# Editing a nanobody against deoxycytidine triphosphate deaminase

Our target was deoxycytidine triphosphate deaminase from Gammaproteobacteria.

Target sequence: MKELDTQTRTELEAAAFRRLLAHLDTHKEVQNIDLMILADFCRNCLSKWMVAAAEERAVPLDYEAAREYVYGMPYNEWKTRYQQPATAEQQAAFEARQAAKREAAQIQGVS

Starting nanobody, numbered sequentially along the chain: EVQLLESGGGEVQPGGSLRLSCAASGFTVSSYPMSWYRQAPGKQREWVSEIYSSGYTEYAESVKGRFTISRDNAKNTLYLQMSSLRAEDTAVYYCATTLMDYDDPDKDADKYWGQGTLVTVKP

The predicted pose of the binder on its target:
């Protein structure tokens, strides 16, 4: 990978990211809280990472535009059609992960 | 505007009790996870207790059995009942929330903090 020129590597990374979004789009039943429980990120995280990258490069990109790109539709539409209320079990699992993150941060000296 | 205002701190003898309050405005306390943190002089701010929107509670091991987190929805207020206080409980106590929406969670959400209330356990 590091031996590739910057343009080629960037294009490969972008293609993989587009494939990731298409793959997530075939799994709309997977809620953002499920992703947070499993891997401490979600579709909104991907959107925020795009906004942060745009900000670093002085490119105007607002959060709602980034969410529309990641979700493949306006976010309010996705919420209406696909988002489900978190269950008590999902809430508990999410909080257990957050508690584990707090404990790990204390051990590593990160606050 | 989201605001958190702690109160109820003071001086107490070892073994004593205090109840801390956190009056919230700009959101409904029962709809979000709410936390207590504390910071002793020269130390990092540490998590103390949490109450989730479901009402489930958790405690740091150092306070388990001595502290009770609760809320009063009519007053939109979070509480920390502290008993069997020890010198190591001396700290500024803060309430906090990320306003986490479990239906739409955000790992990068900023915490809202109160200004803190000082608890001093006399030697």
């Amino acid at each position: 990978m590091k031996e590739l020129d910057t343009q080629t590597r960037t294009e490969l990374e972008a293609a993989a990211f587009r494939r990731l979004l298409a793959h997530l789009d075939t799994h709309k039943e997977v809620q953002n809280i499920d992703l947070m429980i499993l891997a401490d990120f979600c579709r909104n995280c991907l959107s925020k990472w795009m906004v942060a990258a745009a900000e670093e490069r002085a490119v105007p990109l607002d959060y709602e535009a980034a969410r529309e790109y990641v979700y493949g539709m306006p976010y309010n539409e996705w919420k209406t059609r696909y988002q489900q209320p978190a269950t008590a079990e999902q809430q508990a699992a999410f909080e257990a992960r957050q508690a584990a993150k707090r404990e790990a941060a204390q051990i590593q000296g990160v606050s | 505007e989201v605001q958190l205002l702690e109160s109820g701190g003071g001086e107490v003898q070892p073994g004593g009790s205090l109840r801390l309050s956190c009056a919230a405005s700009g959101f409904t306390v029962s709809s979000y996870p709410m936390s207590w943190y504390r910071q002793a002089p020269g130390k990092q701010r540490e998590w103390v207790s949490e109450i989730y929107s479901s009402g489930y509670t958790e405690y740091a091991e150092s306070v388990k059995g001595r502290f009770t987190i609760s809320r009063d929805n009519a007053k939109n207020t979070l509480y920390l009942q502290m008993s069997s206080l020890r010198a190591e409980d001396t700290a500024v106590y803060y309430c906090a929330t990320t306003l986490m929406d479990y239906d739409d969670p955000d790992k990068d959400a900023d915490k809202y903090w109160g200004q803190g209330t000082l608890v001093t356990v006399k030697p």

All structures and binding outcomes here were predicted by computer, not measured.

## 1. Tyr102Leu and Pro105Trp

We began in the binder's CDR3 loop, with Tyr102Leu and Pro105Trp. The tyrosine lay against target Ile33, Gln91, Phe94 and Glu95, hydrogen-bonding to the last, while the proline touched target Asn32, Ile33, Met36 and Phe94.

The variant ranked far worse than the start, which remained the incumbent, our best design so far. It could not be placed reliably on the target. Losing the aromatic ring or crowding the proline's site could each have been responsible.

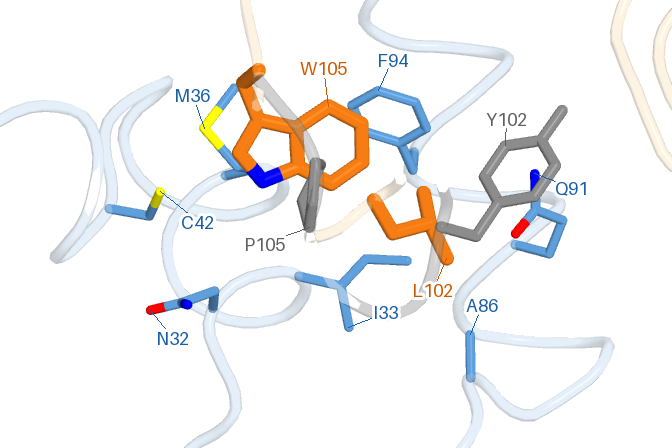
Pro105Trp and Tyr102Leu, with old side chains gray, new ones orange, and target residues including Ile33, Met36 and Phe94 blue. Only one of the repeated predictions is pictured each time, with dashes for its possible hydrogen bonds; the description keeps to bonds found in a majority of the models.

## 2. Met100Phe, Tyr102Met and Asp106Gln

Next, Tyr102Met came with its CDR3 neighbors Met100Phe and Asp106Gln. Met100 had rested on target Phe94, and Asp106 had formed a salt bridge with target Lys48.

Predicted binding was much weaker, and the docking uncertain. The missing ring and missing charge were plausible causes, though the edits could not be judged separately.

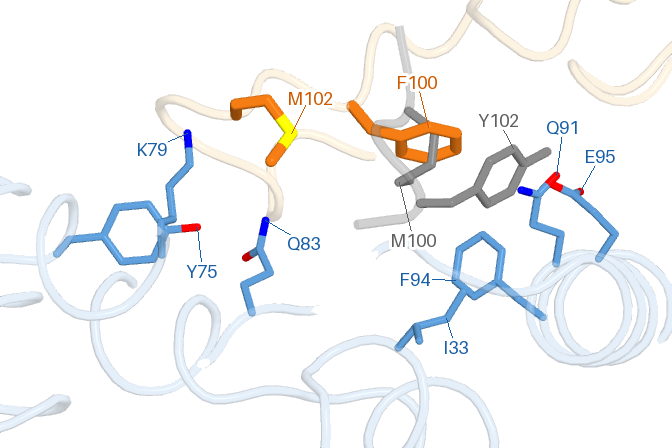
Tyr102Met and Met100Phe, overlaid on the incumbent's pose near target Gln91, Phe94 and Glu95.

## 3. Tyr102Ser and Lys107Trp

This step paired Tyr102Ser with Lys107Trp, replacing a CDR3 lysine that lay along target Met36, Asp40 and Cys45.

The result was a large predicted loss, with no dependable structure. Serine probably covered little of the tyrosine's footprint, and tryptophan may have been too bulky.

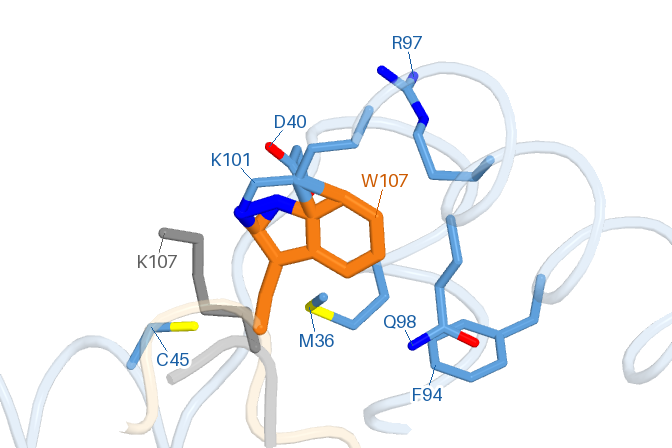
Lys107Trp beside target Met36, Asp40, Cys45 and Phe94.

## 4. Asp103Tyr and Asp104Leu

Asp103Tyr and Asp104Leu removed adjacent acids from CDR3. Asp103 had touched target Pro85 and made backbone-mediated hydrogen bonds with Gln83 and Ala86. Asp104 had hydrogen-bonded to target Asn44 and Tyr75 and paired with Arg67.

This variant came out far behind in the prediction. Its contacts were unresolved, but larger, greasier side chains presumably suited that polar network poorly.

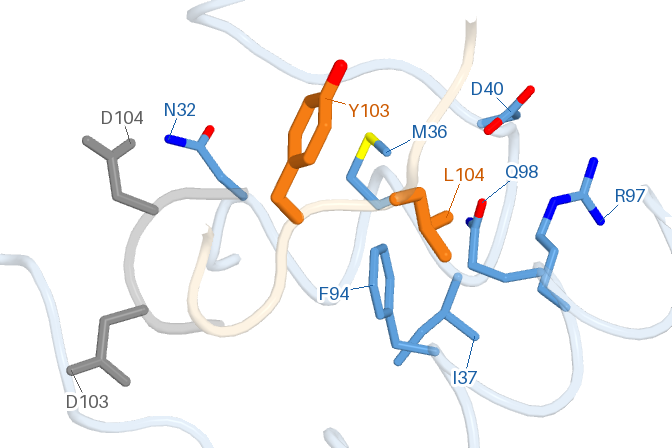
Asp103Tyr and Asp104Leu, superimposed on the incumbent's pose, with target Asn32, Met36, Asp40 and Phe94.

## 5. Tyr52Arg and Asp104Gln

Here Asp104Gln kept that position polar but removed its charge. Alongside it, Tyr52Arg replaced a CDR2 ring that leaned on target Glu95.

The pair ranked much worse and gave no trustworthy placement. An arginine near a glutamate might sound attractive, but any benefit was apparently outweighed, perhaps because glutamine disturbed the aspartate's network.

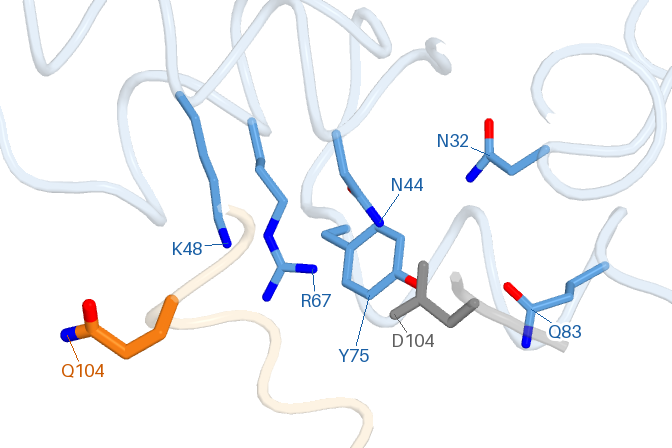
Asp104Gln, laid onto the incumbent's pose among target Asn44, Arg67 and Tyr75.

## 6. Glu50Thr and Tyr102Pro

Then came Glu50Thr with Tyr102Pro. Glu50, in CDR2, had formed a salt bridge with target Arg102 while sitting near the like charge of target Glu95.

Predicted binding was far weaker, with no clear binding arrangement. Any relief from repulsion seemingly failed to offset losing the salt bridge and the tyrosine.

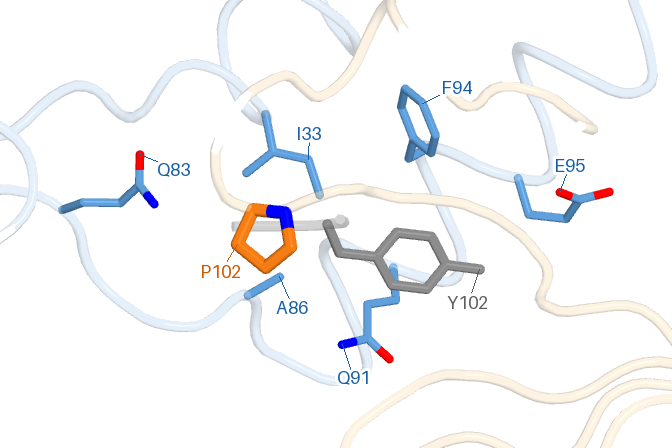
Tyr102Pro near target Ile33, Gln91, Phe94 and Glu95.

## 7. Lys107Leu

Lys107Leu changed only the lysine lying against target Met36, Asp40 and Cys45.

It brought a predicted gain and became the incumbent. Leucine touched target Met36 and Phe94, while binder Pro105 gained a backbone hydrogen bond to target Asn44 and left Ile33. A branched hydrocarbon probably matched the methionine and phenylalanine better than a charged side chain did.

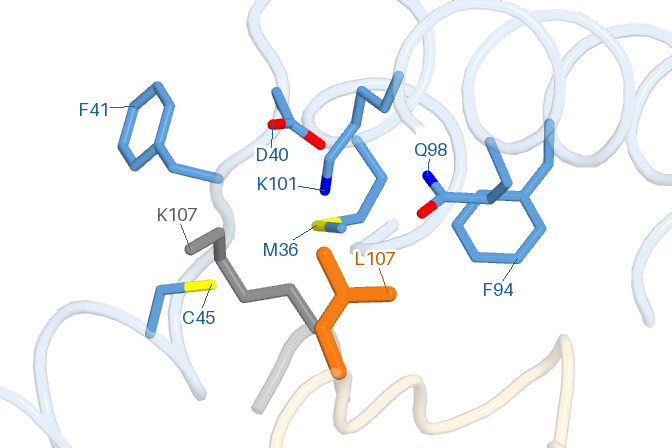
Lys107Leu among target Met36, Asp40, Cys45 and Phe94.

## 8. Pro105Gln and Asp108Asn

With Leu107 carried forward, the next edits were Pro105Gln and Asp108Asn. The proline had contacted target Asn32, Met36 and Asn44, whereas Asp108, also in CDR3, only grazed target Lys48.

The variant ranked worse, and its position was uncertain. The loop may have missed proline's rigidity, the negative charge, or both.

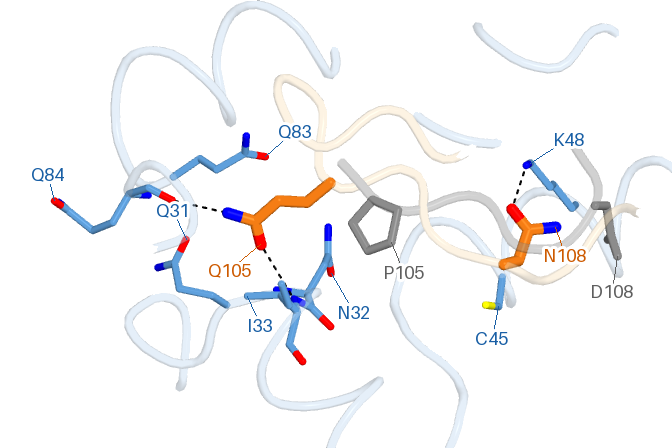
Pro105Gln and Asp108Asn with target Asn32, Ile33 and Lys48.

## 9. Leu107Pro

Leu107Pro replaced the leucine resting on target Met36 and Phe94.

It came out behind in the prediction. Proline touched target Met36 and Cys45, but neither it nor binder Met100 now reached target Phe94. That suggested this position needed reach as well as nonpolar character.

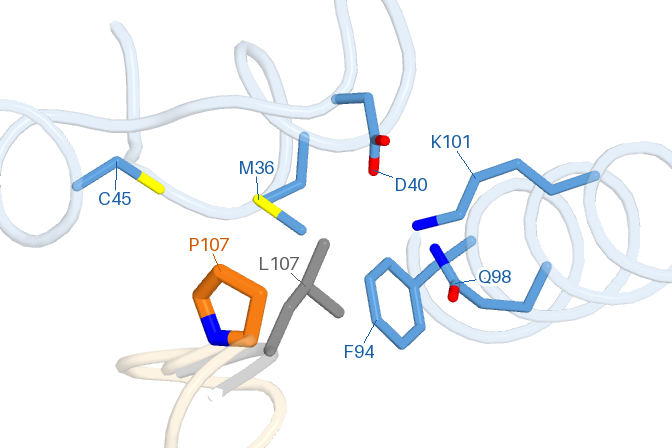
Leu107Pro beside target Met36, Cys45 and Phe94.

## 10. Glu50Thr, Met100Leu and Asp103Leu

This step combined Glu50Thr, Met100Leu and Asp103Leu. On the target, the glutamate had paired with Arg102, the methionine had touched Phe94, and the aspartate had met Gln83, Pro85 and the Ala86 backbone.

We saw a large predicted loss and no reliable complex. Removing polar anchors from both CDR2 and CDR3 was a likely cause, although Met100Leu could have contributed.

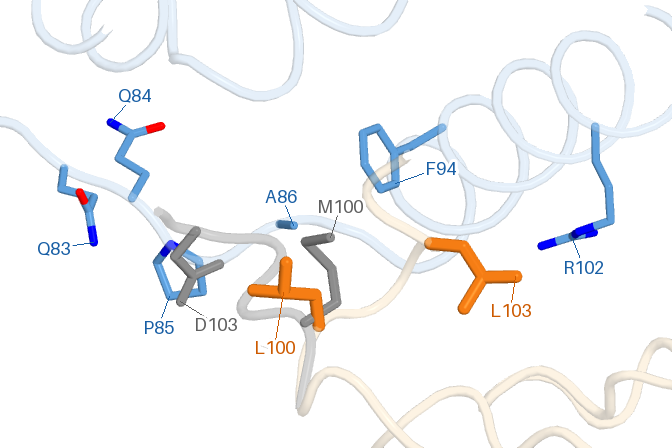
Asp103Leu and Met100Leu, overlaid on the incumbent's pose near target Pro85, Ala86 and Phe94.

## 11. Asp108Lys

Asp108Lys reversed the charge of a residue that merely brushed target Lys48.

That edit alone ranked far worse, leaving the docking unresolved. Repulsion from target Lys48 was a reasonable explanation, since charges act on each other without close packing.

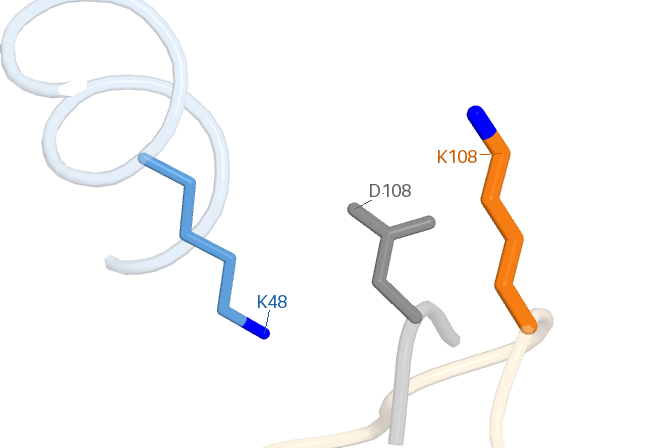
Asp108Lys near target Lys48.

## 12. Met100Phe

Now Met100Phe appeared by itself, replacing the methionine against target Phe94.

Predicted binding was stronger, so Phe100 joined Leu107 in the incumbent. The partner was still target Phe94, and ring against ring perhaps gave a snugger fit. In step 2, the accompanying edits had apparently masked this benefit.

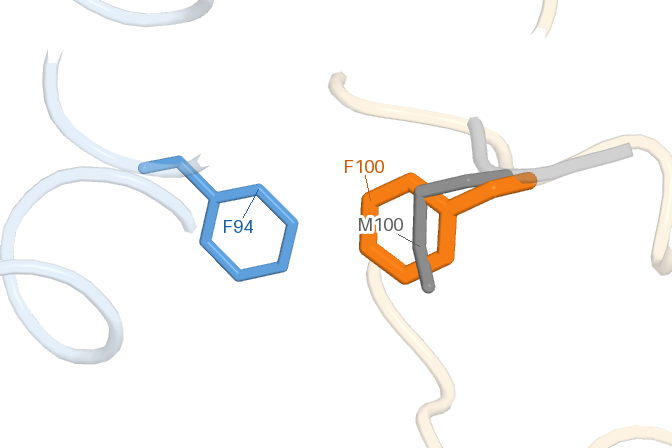
Met100Phe beside target Phe94.

## 13. Tyr52Asn and Asp103Gln

Tyr52Asn and Asp103Gln followed. The tyrosine had covered target Glu95 and Ala99, and the aspartate had touched target Gln83 and Pro85 while hydrogen-bonding to the Ala86 backbone.

The variant fell far behind in the prediction, with no contacts we could trust. Glutamine may have been too long to preserve that bond, or asparagine too small and polar to replace the ring.

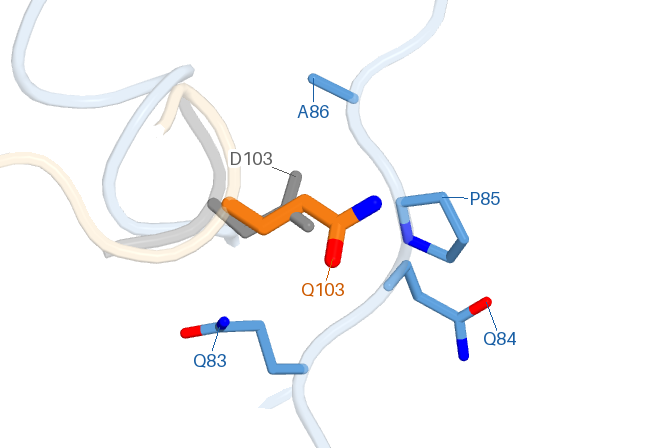
Asp103Gln alongside target Gln83, Gln84, Pro85 and Ala86.

## 14. Pro33Met, Tyr52Leu and Leu107Lys

Pro33Met, Tyr52Leu and Leu107Lys spanned all three binding loops. Binder Pro33, in CDR1, had no consistent target contact. Tyr52 lay on target Glu95 and Ala99, and Leu107 on target Met36 and Gln98.

The combination ranked better, and all three edits entered the incumbent. Met33 nestled against target Glu95, Gln98 and Ala99, with a backbone hydrogen bond to Glu95. Leu52 kept the Glu95 contact, while Lys107 touched target Met36 and Cys45 and formed a salt bridge with Asp40. Binder Ser31 also gained a backbone hydrogen bond to target Gln91, though binder Ser54 lost its bond to Glu95. The added CDR1 contacts may have helped, but no edit could be credited alone.

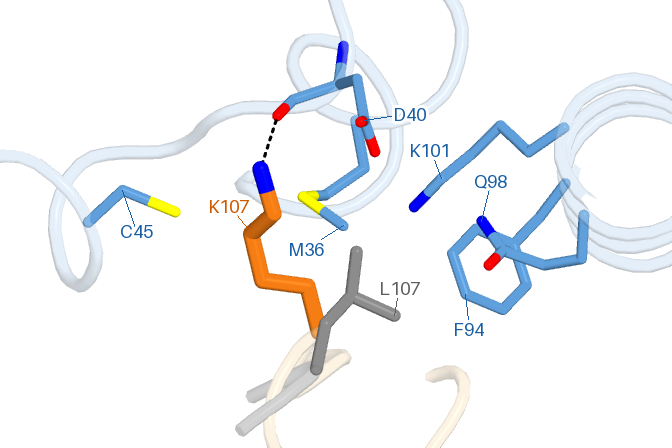
Leu107Lys among target Met36, Asp40 and Cys45.

## 15. Met33Pro and Tyr102Phe

Met33Pro removed the methionine from target Glu95, Gln98 and Ala99, while Tyr102Phe took the hydroxyl off the tyrosine that hydrogen-bonded to Glu95.

This was a predicted loss. Proline touched only target Glu95. Phenylalanine kept the ring's packing and added target Ile33, but lacked the hydrogen bond, and binder Ser31 and Ser53 lost their bonds to target Gln91. Either edit might have loosened the hold on this helix.

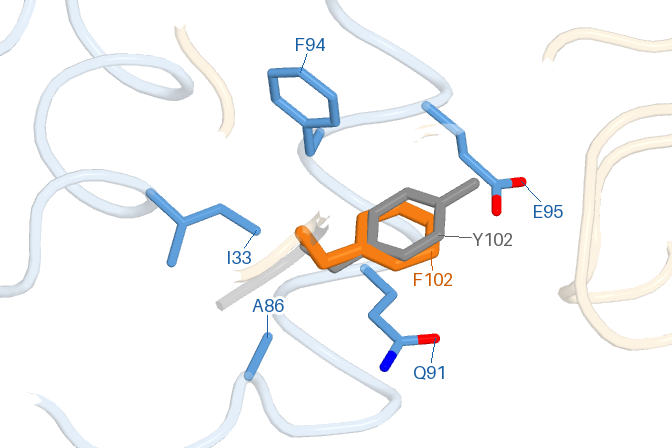
Tyr102Phe near target Ile33, Gln91, Phe94 and Glu95.

## 16. Glu58Thr and Lys107Ile

Next were Glu58Thr and Lys107Ile. Glu58, in CDR2, had paired with target Arg102 but sat near the negative charge of target Glu103. Lys107 had bridged to target Asp40 and touched Met36 and Cys45.

The variant came out ahead in the prediction and became the incumbent. Thr58 rested against target Glu103, and Ile107 against target Met36 and Phe94. In the binder's framework, Tyr37 gained a hydrogen bond to target Arg102, and Trp47 reached target Gln106. Reduced repulsion and nonpolar packing like that in step 7 plausibly outweighed the lost salt bridges.

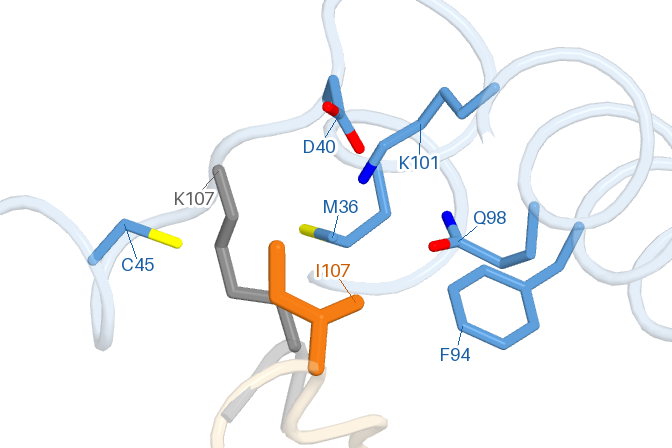
Lys107Ile beside target Met36, Asp40 and Phe94.

## 17. Asp106Trp

Asp106Trp replaced a CDR3 aspartate that formed a salt bridge with target Lys48.

Predicted binding was much weaker. Tryptophan lay against target Cys45 and Lys48, but the salt bridge was gone, as was one that binder Asp108 had by then formed with the same lysine. Extra packing was apparently a poor substitute for charge pairing.

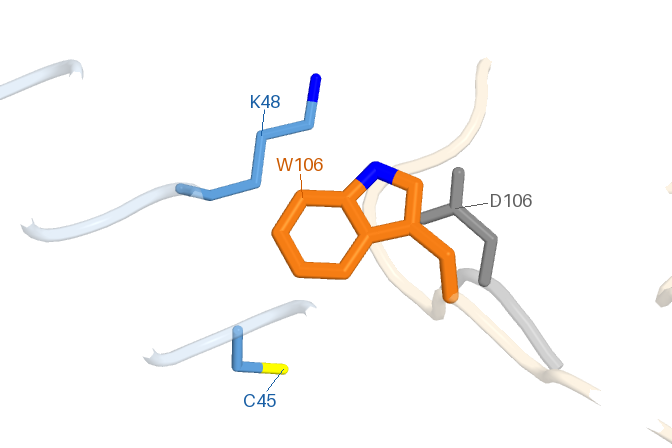
Asp106Trp with target Cys45 and Lys48.

## What the predictions favored

The best design was the incumbent from step 16, which ranked far better than the start. It carried Pro33Met, Tyr52Leu, Glu58Thr, Met100Phe and Lys107Ile.

Final sequence: EVQLLESGGGEVQPGGSLRLSCAASGFTVSSYMMSWYRQAPGKQREWVSEILSSGYTTYAESVKGRFTISRDNAKNTLYLQMSSLRAEDTAVYYCATTLFDYDDPDIDADKYWGQGTLVTVKP

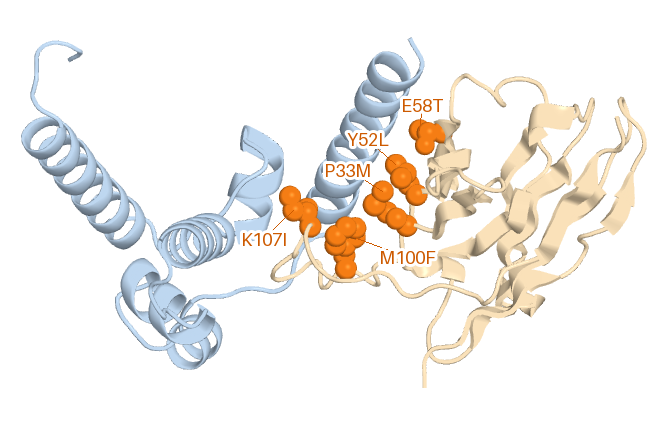
The whole final complex, with the target pale blue, the binder pale orange, and side chains that differ from the start as orange spheres.

So what did this target want? Around its Met36 and Phe94, the predictions favored nonpolar side chains from CDR3: phenylalanine at binder position 100 and a branched hydrocarbon at 107, each supported by a single edit, with Pro105 retained. Along the target helix from Gln91 to Glu103, they favored binder Tyr102, with both ring and hydroxyl, together with Met33, Leu52 and an uncharged Thr58, although that evidence came from combined edits.

The better-ranked designs also kept their acidic anchors: binder Glu50 facing target Arg102, Asp103 at the target's Ala86 backbone, Asp104 by target Asn44 and Tyr75, and Asp106 and Asp108 at target Lys48. Only the last two were edited alone.

The clearest things to avoid, by these predictions, were tryptophan at binder position 106, a positive charge at 108, and proline in place of leucine at 107. Every combination that replaced binder Glu50, Tyr102, Asp103, Asp104 or Pro105 also ranked worse, so the predictions favored adding nonpolar contact around those residues while leaving them in place.